# Nanobody design against bacterial glucose-6-phosphate isomerase

Target, bacterial glucose-6-phosphate isomerase: MASEPKVTDLQKDGKYQPILEGAPQTCGMRSGRVRLEKGETCGEHSTKSHEETLVFLAGSGQALLGEDRKPYEVGEGKVCYIPPHTLHDIKNTGKTPLVYIFCVAPVQEELEDKQ

Starting nanobody, numbered sequentially along the chain: QVQLQESGGGLVQAGGSLTLSCAVSGLTISKYAVGWFRQAPGKEREFVAAISWSDGKTYYTDSVKGRFTISRDNAKNTVFLQMNSLKPEDTAVYYCAAEYDSDGFNAYMQAFMDYWGQGTQVTVSS

Backbone model:
């Protein structure tokens, strides 16, 4: 297995396009393109042992961040950073598709397995 | 090094059966949700089946319910997909994937998988 540089076209259609799938394809980074139709959400979840950045390419919506689900306006031209262990969801509150790329990278954490 | 290795793919007649295996090294699968995904030529990769880590609950996409069964053997660190009553529409590359500490599954779950296998081809002829 060897990681190699690559350039990938973004697909215009479909709900999800994987871009980078993590190890062993990469050293740990994952990335994908998400397309939410009007009223859709990506589903509430935690970043767990990863940190995440979202780059919004089109549309408008809300990021619901943290335990409080505090709403932040997102959409074309916005970048959103989400630290590890942070509950979040992304919702398309606009009239056109909300399109973004996520990138996640693992962070070093104390292992739960014995040494 | 974490590795997920699929096996058991091949050519089978419609109506037949196959068992896919995903042998895992470098992690303990009992702490992970494990899922199977598939990608037919020219189509998006889609969720097929998953088994959650905390309670072993299983999930299936509608088109395979009643025909496919996901299971795990924690002692062998292996997850299986039993595929019965196979149809030509099931032809695809099948991938296993794992996500630490996951209990939920939705349409975007592939975005949260920490590890992926290389895939195994399943071809169902008529």
């Amino acid at each position: 297995m060897a990681s190699e540089p690559k350039v990938t076209d973004l697909q215009k259609d479909g709900k999800y396009q994987p871009i980078l799938e993590g190890a062993p394809q990469t050293c740990g980074m994952r990335s994908g393109r998400v397309r939410l139709e009007k009223g859709e959400t990506c589903g509430e979840h935690s970043t767990k042992s990863h940190e995440e950045t979202l780059v919004f390419l089109a549309g408008s919506g809300q990021a619901l961040l943290g335990e409080d689900r505090k709403p932040y306006e997102v959409g074309e031209g916005k970048v959103c950073y989400i630290p590890p262990h942070t509950l979040h969801d992304i919702k398309n509150t606009g009239k056109t598709p909300l399109v973004y790329i996520f990138c996640v990278a693992p962070v070093q954490e104390e292992l739960e397995d014995k040494q | 090094q974490v590795q997920l290795q699929e096996s058991g793919g091949g050519l089978v007649q419609a109506g037949g059966s196959l068992t896919l295996s995903c042998a895992v090294s470098g992690l303990t699968i009992s702490k992970y949700a494990v899922g199977w995904f598939r990608q037919a030529p020219g189509k998006e990769r889609e969720f097929v089946a998953a088994i959650s880590w905390s309670d072993g609950k299983t999930y299936y996409t509608d088109s395979v319910k009643g025909r496919f069964t996901i299971s795990r053997d924690n002692a062998k660190n292996t997850v299986f997909l039993q595929m019965n009553s196979l149809k030509p529409e099931d032809t695809a590359v099948y991938y296993c994937a794992a996500e630490y500490d996951s209990d939920g599954f939705n349409a975007y779950m592939q975005a949260f998988m920490d590890y992926w296998g290389q895939g195994t081809q399943v071809t169902v002829s008529s």

Nothing here was measured: the structures were computed, and every statement about binding was inferred from them.

## CDR3 and its neighbouring loops

Design 1 introduced p.Asn106Ser and p.Tyr108Arg into the binder's CDR3, and predicted binding was stronger. The starting nanobody had no reliable placement on the target, whereas this one did. Ser106 only grazed target His45 and Arg108 found no consistent partner, so their contacts did not explain the gain. Both changes were kept in the running best.

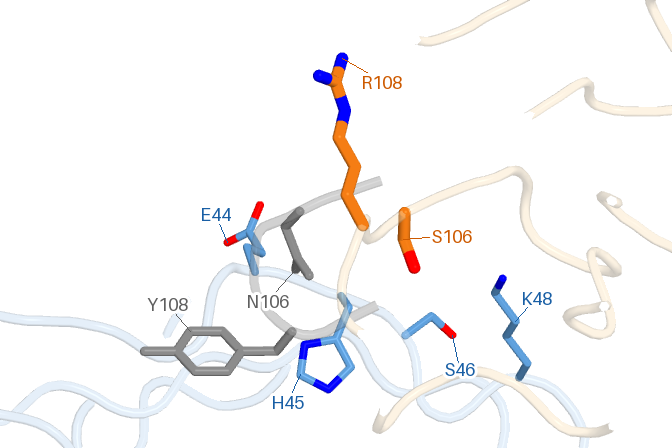
The p.Tyr108Arg and p.Asn106Ser changes near target Glu44, His45, Ser46 and Lys48, with the old binder laid onto the new pose, old side chains gray, new ones orange and target residues blue. These views use one predicted model apiece and draw its polar contacts as dashes; a bond that most other predictions lack is treated as absent in the text.

Design 2, with p.Tyr100Glu in CDR3, came out behind in the prediction. Tyr100 had formed a backbone hydrogen bond to target Lys48, and had both hydrogen-bonded to and rested against target Asp113. With glutamate, the binder could not be placed reliably. In this arrangement, an acid may have been a poor neighbour for that aspartate.

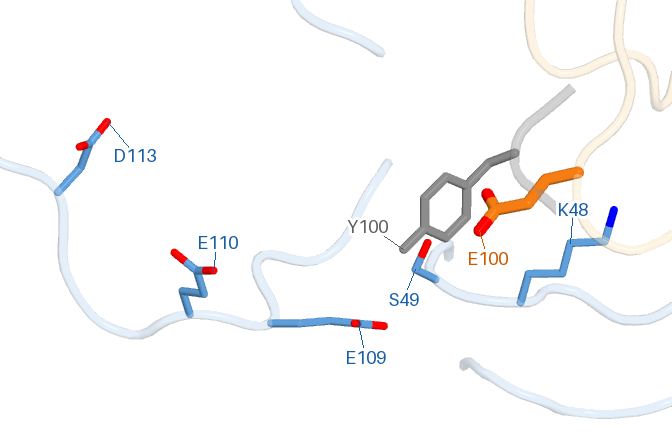
The p.Tyr100Glu change with target Lys48, Ser49, Glu109, Glu110 and Asp113.

Design 3 paired p.Thr28Leu in CDR1 with p.Asp101Asn in CDR3, and the predicted effect was negative. Thr28 had brushed target Asp113, and Asp101 had brushed target Lys48. The placement became uncertain, perhaps through lost attraction to the lysine, although neither change was tested alone.

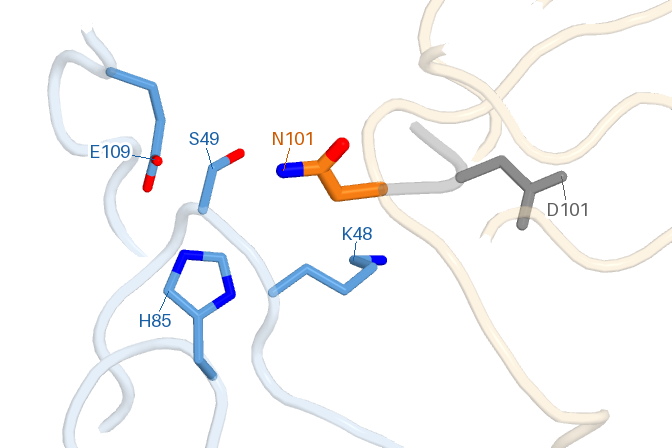
The p.Asp101Asn change with target Lys48, Ser49, His85 and Glu109.

Design 4 carried p.Tyr32Leu in CDR1 and p.Trp53Ala in CDR2, and was expected to be a weaker binder. Tyr32 had made only glancing contact with target Glu110 and Lys114, and Trp53 had no steady partner. Such sparse contacts did not explain why the pose became unreliable.

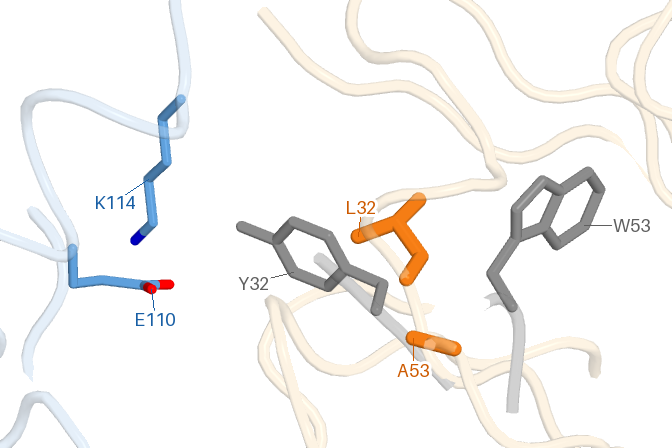
The p.Tyr32Leu and p.Trp53Ala changes laid onto the earlier pose, with target Glu110 and Lys114.

For design 5, p.Tyr32His with p.Tyr100Pro, predicted binding was weaker. No dependable pose remained to preserve the tyrosines' contacts, including those of Tyr100 with target Lys48 and Asp113. Proline lacks a backbone NH and restricts loop shape, which may have mattered. Design 1 remained the running best.

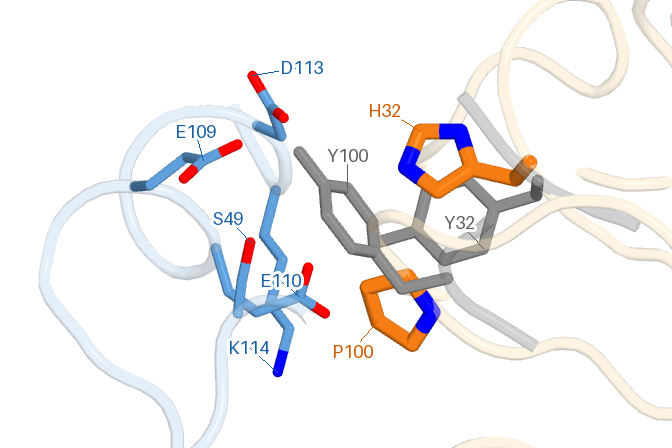
The p.Tyr100Pro and p.Tyr32His changes laid onto the earlier pose, with target Ser49, Glu109, Glu110, Asp113 and Lys114.

## CDR3 beside the target's His45 loop

Design 6 made the single CDR3 change p.Ala107Val and came out ahead in the prediction. Neither alanine nor valine touched the target consistently, but the surrounding contacts moved. Binder Asp103 replaced Glu99 as the salt-bridge partner of target Lys48, and Tyr100 lost its backbone bond to that lysine. Binder Phe105 settled against target Gly43 and His45. The branched valine may have acted indirectly by shaping the loop, and it joined the running best.

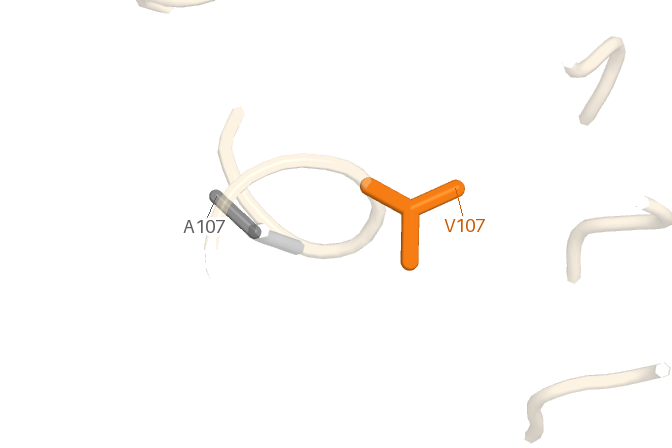
The p.Ala107Val change with the old binder laid onto the new pose and no target residue close enough to draw.

In design 7, p.Arg108Lys and p.Phe112Leu, both in CDR3, had a negative predicted effect. Arg108 had lacked a steady partner, while Phe112 had lain against target His45. The variant had no trustworthy pose. Losing the aromatic contact might have hurt in this setting, but the two changes could not be separated.

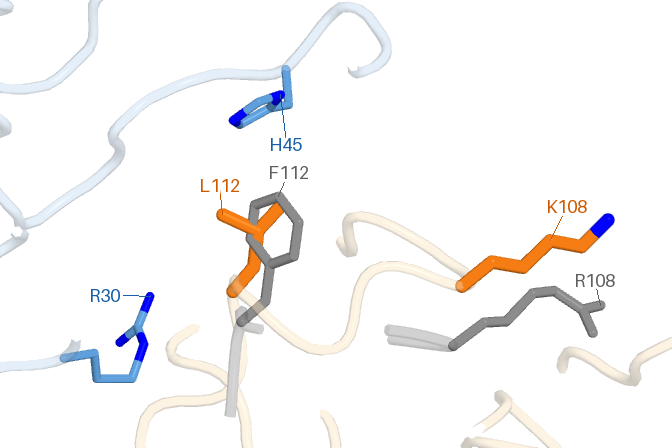
The p.Phe112Leu and p.Arg108Lys changes with target Arg30 and His45.

Design 8 combined p.Tyr100Glu with p.Phe112Leu, and predicted binding was far stronger. The nanobody adopted a different pose. Tyr100 had been resting against target Ser49, whereas Glu100 made a backbone hydrogen bond to target Lys48. Leu112 retained the contact with target His45. Binder Arg108 now lay against target Tyr16, Cys42, His45 and Phe102, hydrogen-bonding to His45 and forming a salt bridge with Glu52.

Both changes had appeared in designs that fell behind, so their value evidently depended on the surrounding sequence and pose. They were carried forward together as the running best.

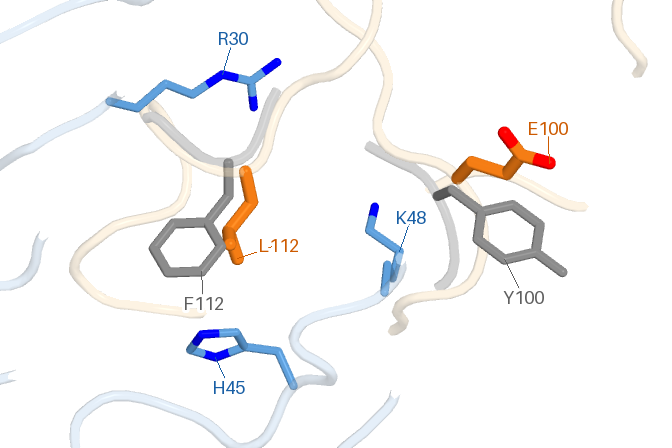
The p.Tyr100Glu and p.Phe112Leu changes near target Arg30, His45 and Lys48, with the old binder laid onto the new pose.

## The site around target Glu52 and Phe102

Design 9, bearing the reversions p.Arg108Tyr and p.Leu112Phe, came out far behind in the prediction. With no reliable placement, neither Arg108's network nor Leu112's contact with target His45 could be recovered. Tyrosine offers a ring for packing but no positive charge for target Glu52, a plausible part of the loss.

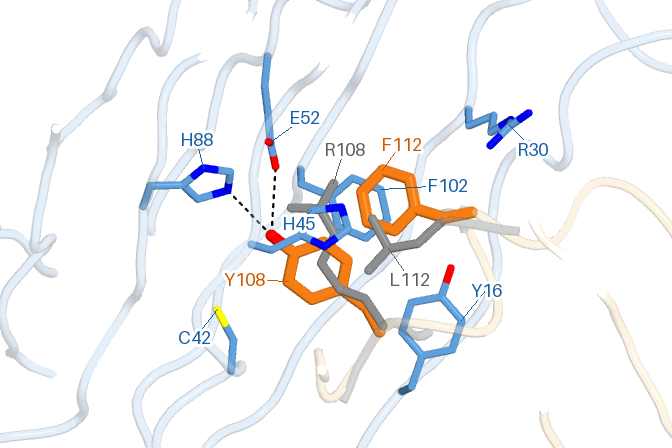
The p.Arg108Tyr and p.Leu112Phe changes with target Tyr16, Arg30, Cys42, His45, Glu52, His88 and Phe102.

Design 10 joined p.Arg108Tyr to another CDR3 change, p.Asp114Glu, and was expected to be a much weaker binder. Asp114 had formed a salt bridge with target Lys48, and glutamate kept the charge while lengthening the side chain. Again the pose was uncertain. Tyr108, shared with design 9, was the likelier cause, though it was never isolated.

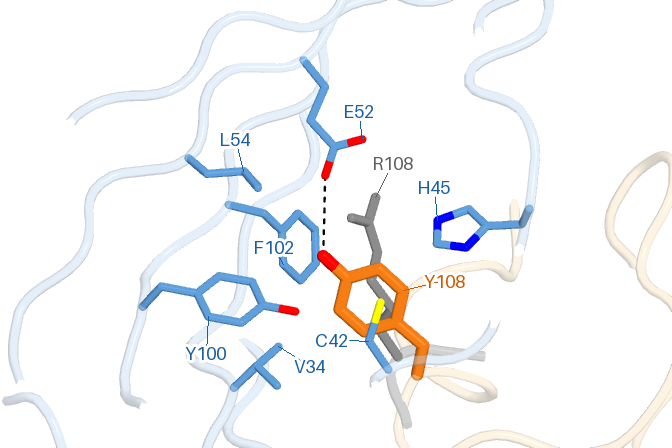
The p.Arg108Tyr change with target Val34, Cys42, His45, Glu52, Leu54, Tyr100 and Phe102.

The predicted effect of p.Glu100Asp and p.Leu112Pro in design 11 was strongly negative. Glu100 had bonded to target Lys48 through the backbone and Leu112 had leaned on target His45, but the variant could not be placed with confidence. Aspartate could in principle make the same backbone bond, so distortion of CDR3 by proline was a reasonable but unproven explanation.

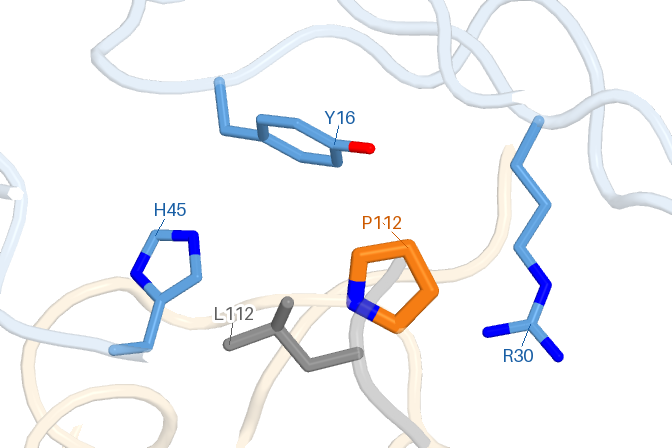
The p.Leu112Pro change laid onto the earlier pose, with target Tyr16, Arg30 and His45.

Design 12 brought together p.Asp55Gly in CDR2 and p.Arg108Lys, and predicted binding was stronger. Position 55 had no steady target contact before or after. Lys108 reproduced arginine's packing, its hydrogen bond to target His45 and its salt bridge with target Glu52. In this pose, unlike design 7, lysine evidently suited the site, although unchanged contacts could not explain the gain. Both changes entered the running best.

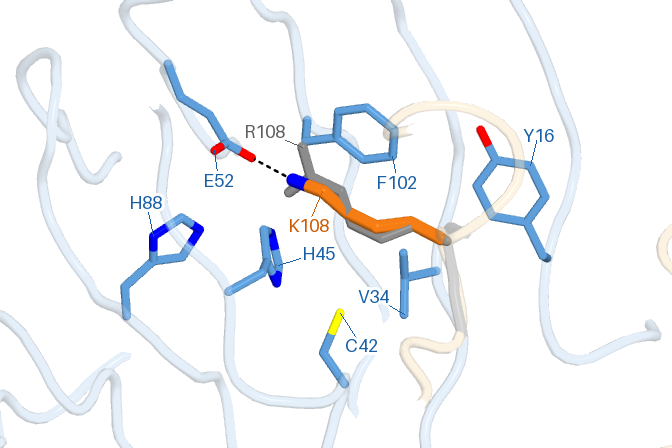
The p.Arg108Lys change with target Tyr16, Val34, Cys42, His45, Glu52, His88 and Phe102.

## The flanks at target His45 and Glu21

With p.Phe105Arg and p.Leu112Glu in CDR3, design 13 fell far behind in the prediction. Phe105 had skimmed target Cys42 and Gly43, whereas Arg105 formed a salt bridge with target Glu44 but approached the like-charged target Arg69. Glu112 kept the contact with target His45 and added a hydrogen bond.

The pose shifted, bringing binder Glu99 to target Lys48, Glu100 to target Ser49 and Ala111 to target Tyr16. However, binder Ser106 lost its hydrogen bond to the backbone of target Cys42, and framework Glu44 left target Pro18. The new polar contacts apparently did not compensate.

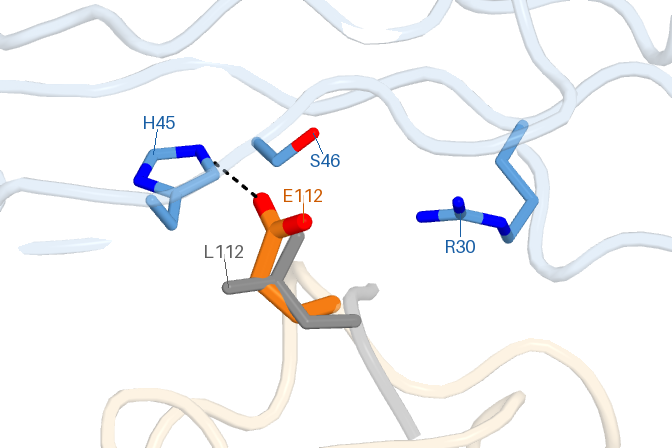
The p.Leu112Glu change with target Arg30, His45 and Ser46.

Design 14 contained only p.Leu112Val, and predicted binding was much weaker. Valine still touched target His45, but the pose shifted, losing the same Ser106 and framework Glu44 contacts. New contacts appeared, including binder Met109 against target Gly43. Because valine is shorter and branches nearer the backbone, leucine's reach and shape probably helped to hold the loop in position.

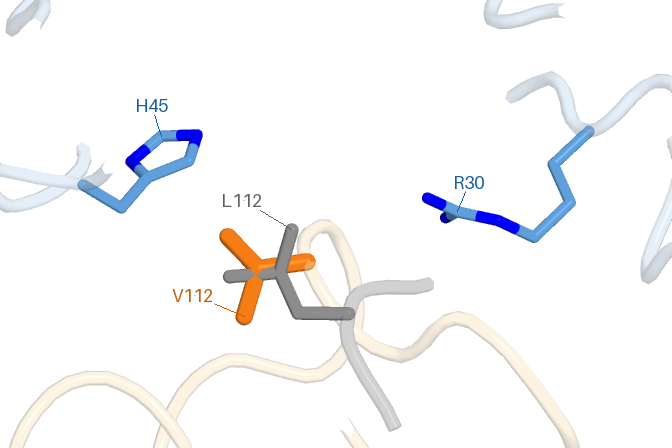
The p.Leu112Val change with target Arg30 and His45.

Design 15, with p.Phe105Met and p.Gln110Leu in CDR3, was expected to bind far more weakly. Methionine skimmed target Cys42 and Gly43 as phenylalanine had. Leu110 kept glutamine's contact with target Tyr16 and reached Pro18, but could not hydrogen-bond to target Glu21. Framework Arg45 also lost its salt bridge with Glu21, while binder Glu99 gained one with target Lys48. Leaving Glu21 without these polar partners may have outweighed the added packing.

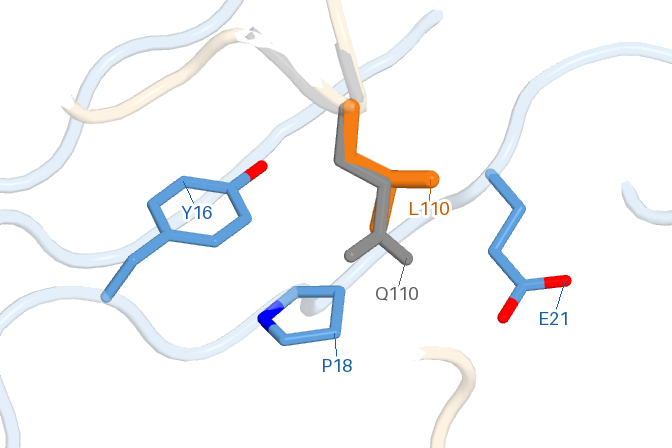
The p.Gln110Leu change with target Tyr16, Pro18 and Glu21.

## What the target wants from a binder

Design 12 was the best overall, with a confidently modelled interface and far stronger predicted binding than the start. It carried p.Asp55Gly, p.Tyr100Glu, p.Asn106Ser, p.Ala107Val, p.Tyr108Lys and p.Phe112Leu.

Final sequence: QVQLQESGGGLVQAGGSLTLSCAVSGLTISKYAVGWFRQAPGKEREFVAAISWSGGKTYYTDSVKGRFTISRDNAKNTVFLQMNSLKPEDTAVYYCAAEEDSDGFSVKMQALMDYWGQGTQVTVSS

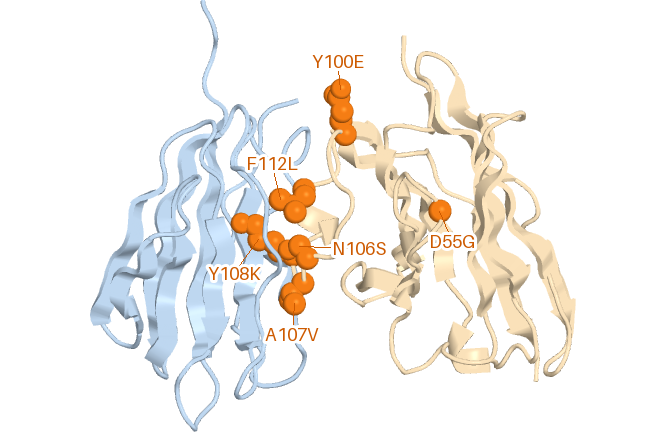
The final complex, with the target pale blue, the binder pale orange and side chains that differ from the start as orange spheres.

The predictions favored an interface carried mainly by CDR3. At binder position 108, they preferred a long, positively charged side chain, lysine or arginine, able to lie against target Tyr16, Cys42, His45 and Phe102 and pair with Glu52. Beside it, small, polar Ser106 and hydrophobic Val107 hydrogen-bonded to the backbone of target Cys42, with the valine also contacting target Lys15 and Val34. Leucine was the preferred residue at 112, against target His45.

Polar contacts surrounded this centre. Binder Gln110 and framework Arg45 engaged target Glu21, Asp114 and Glu100 held target Lys48, and Ala111 and Met113 made backbone hydrogen bonds to target Arg30.

In this pose, the predictions argued most directly against shortening Leu112 to valine. Paired changes also cautioned against tyrosine at 108, phenylalanine, proline or glutamate at 112, and leucine at 110. Added contacts did not ensure stronger predicted binding when they came at the cost of the bonds to target Cys42 or Glu21.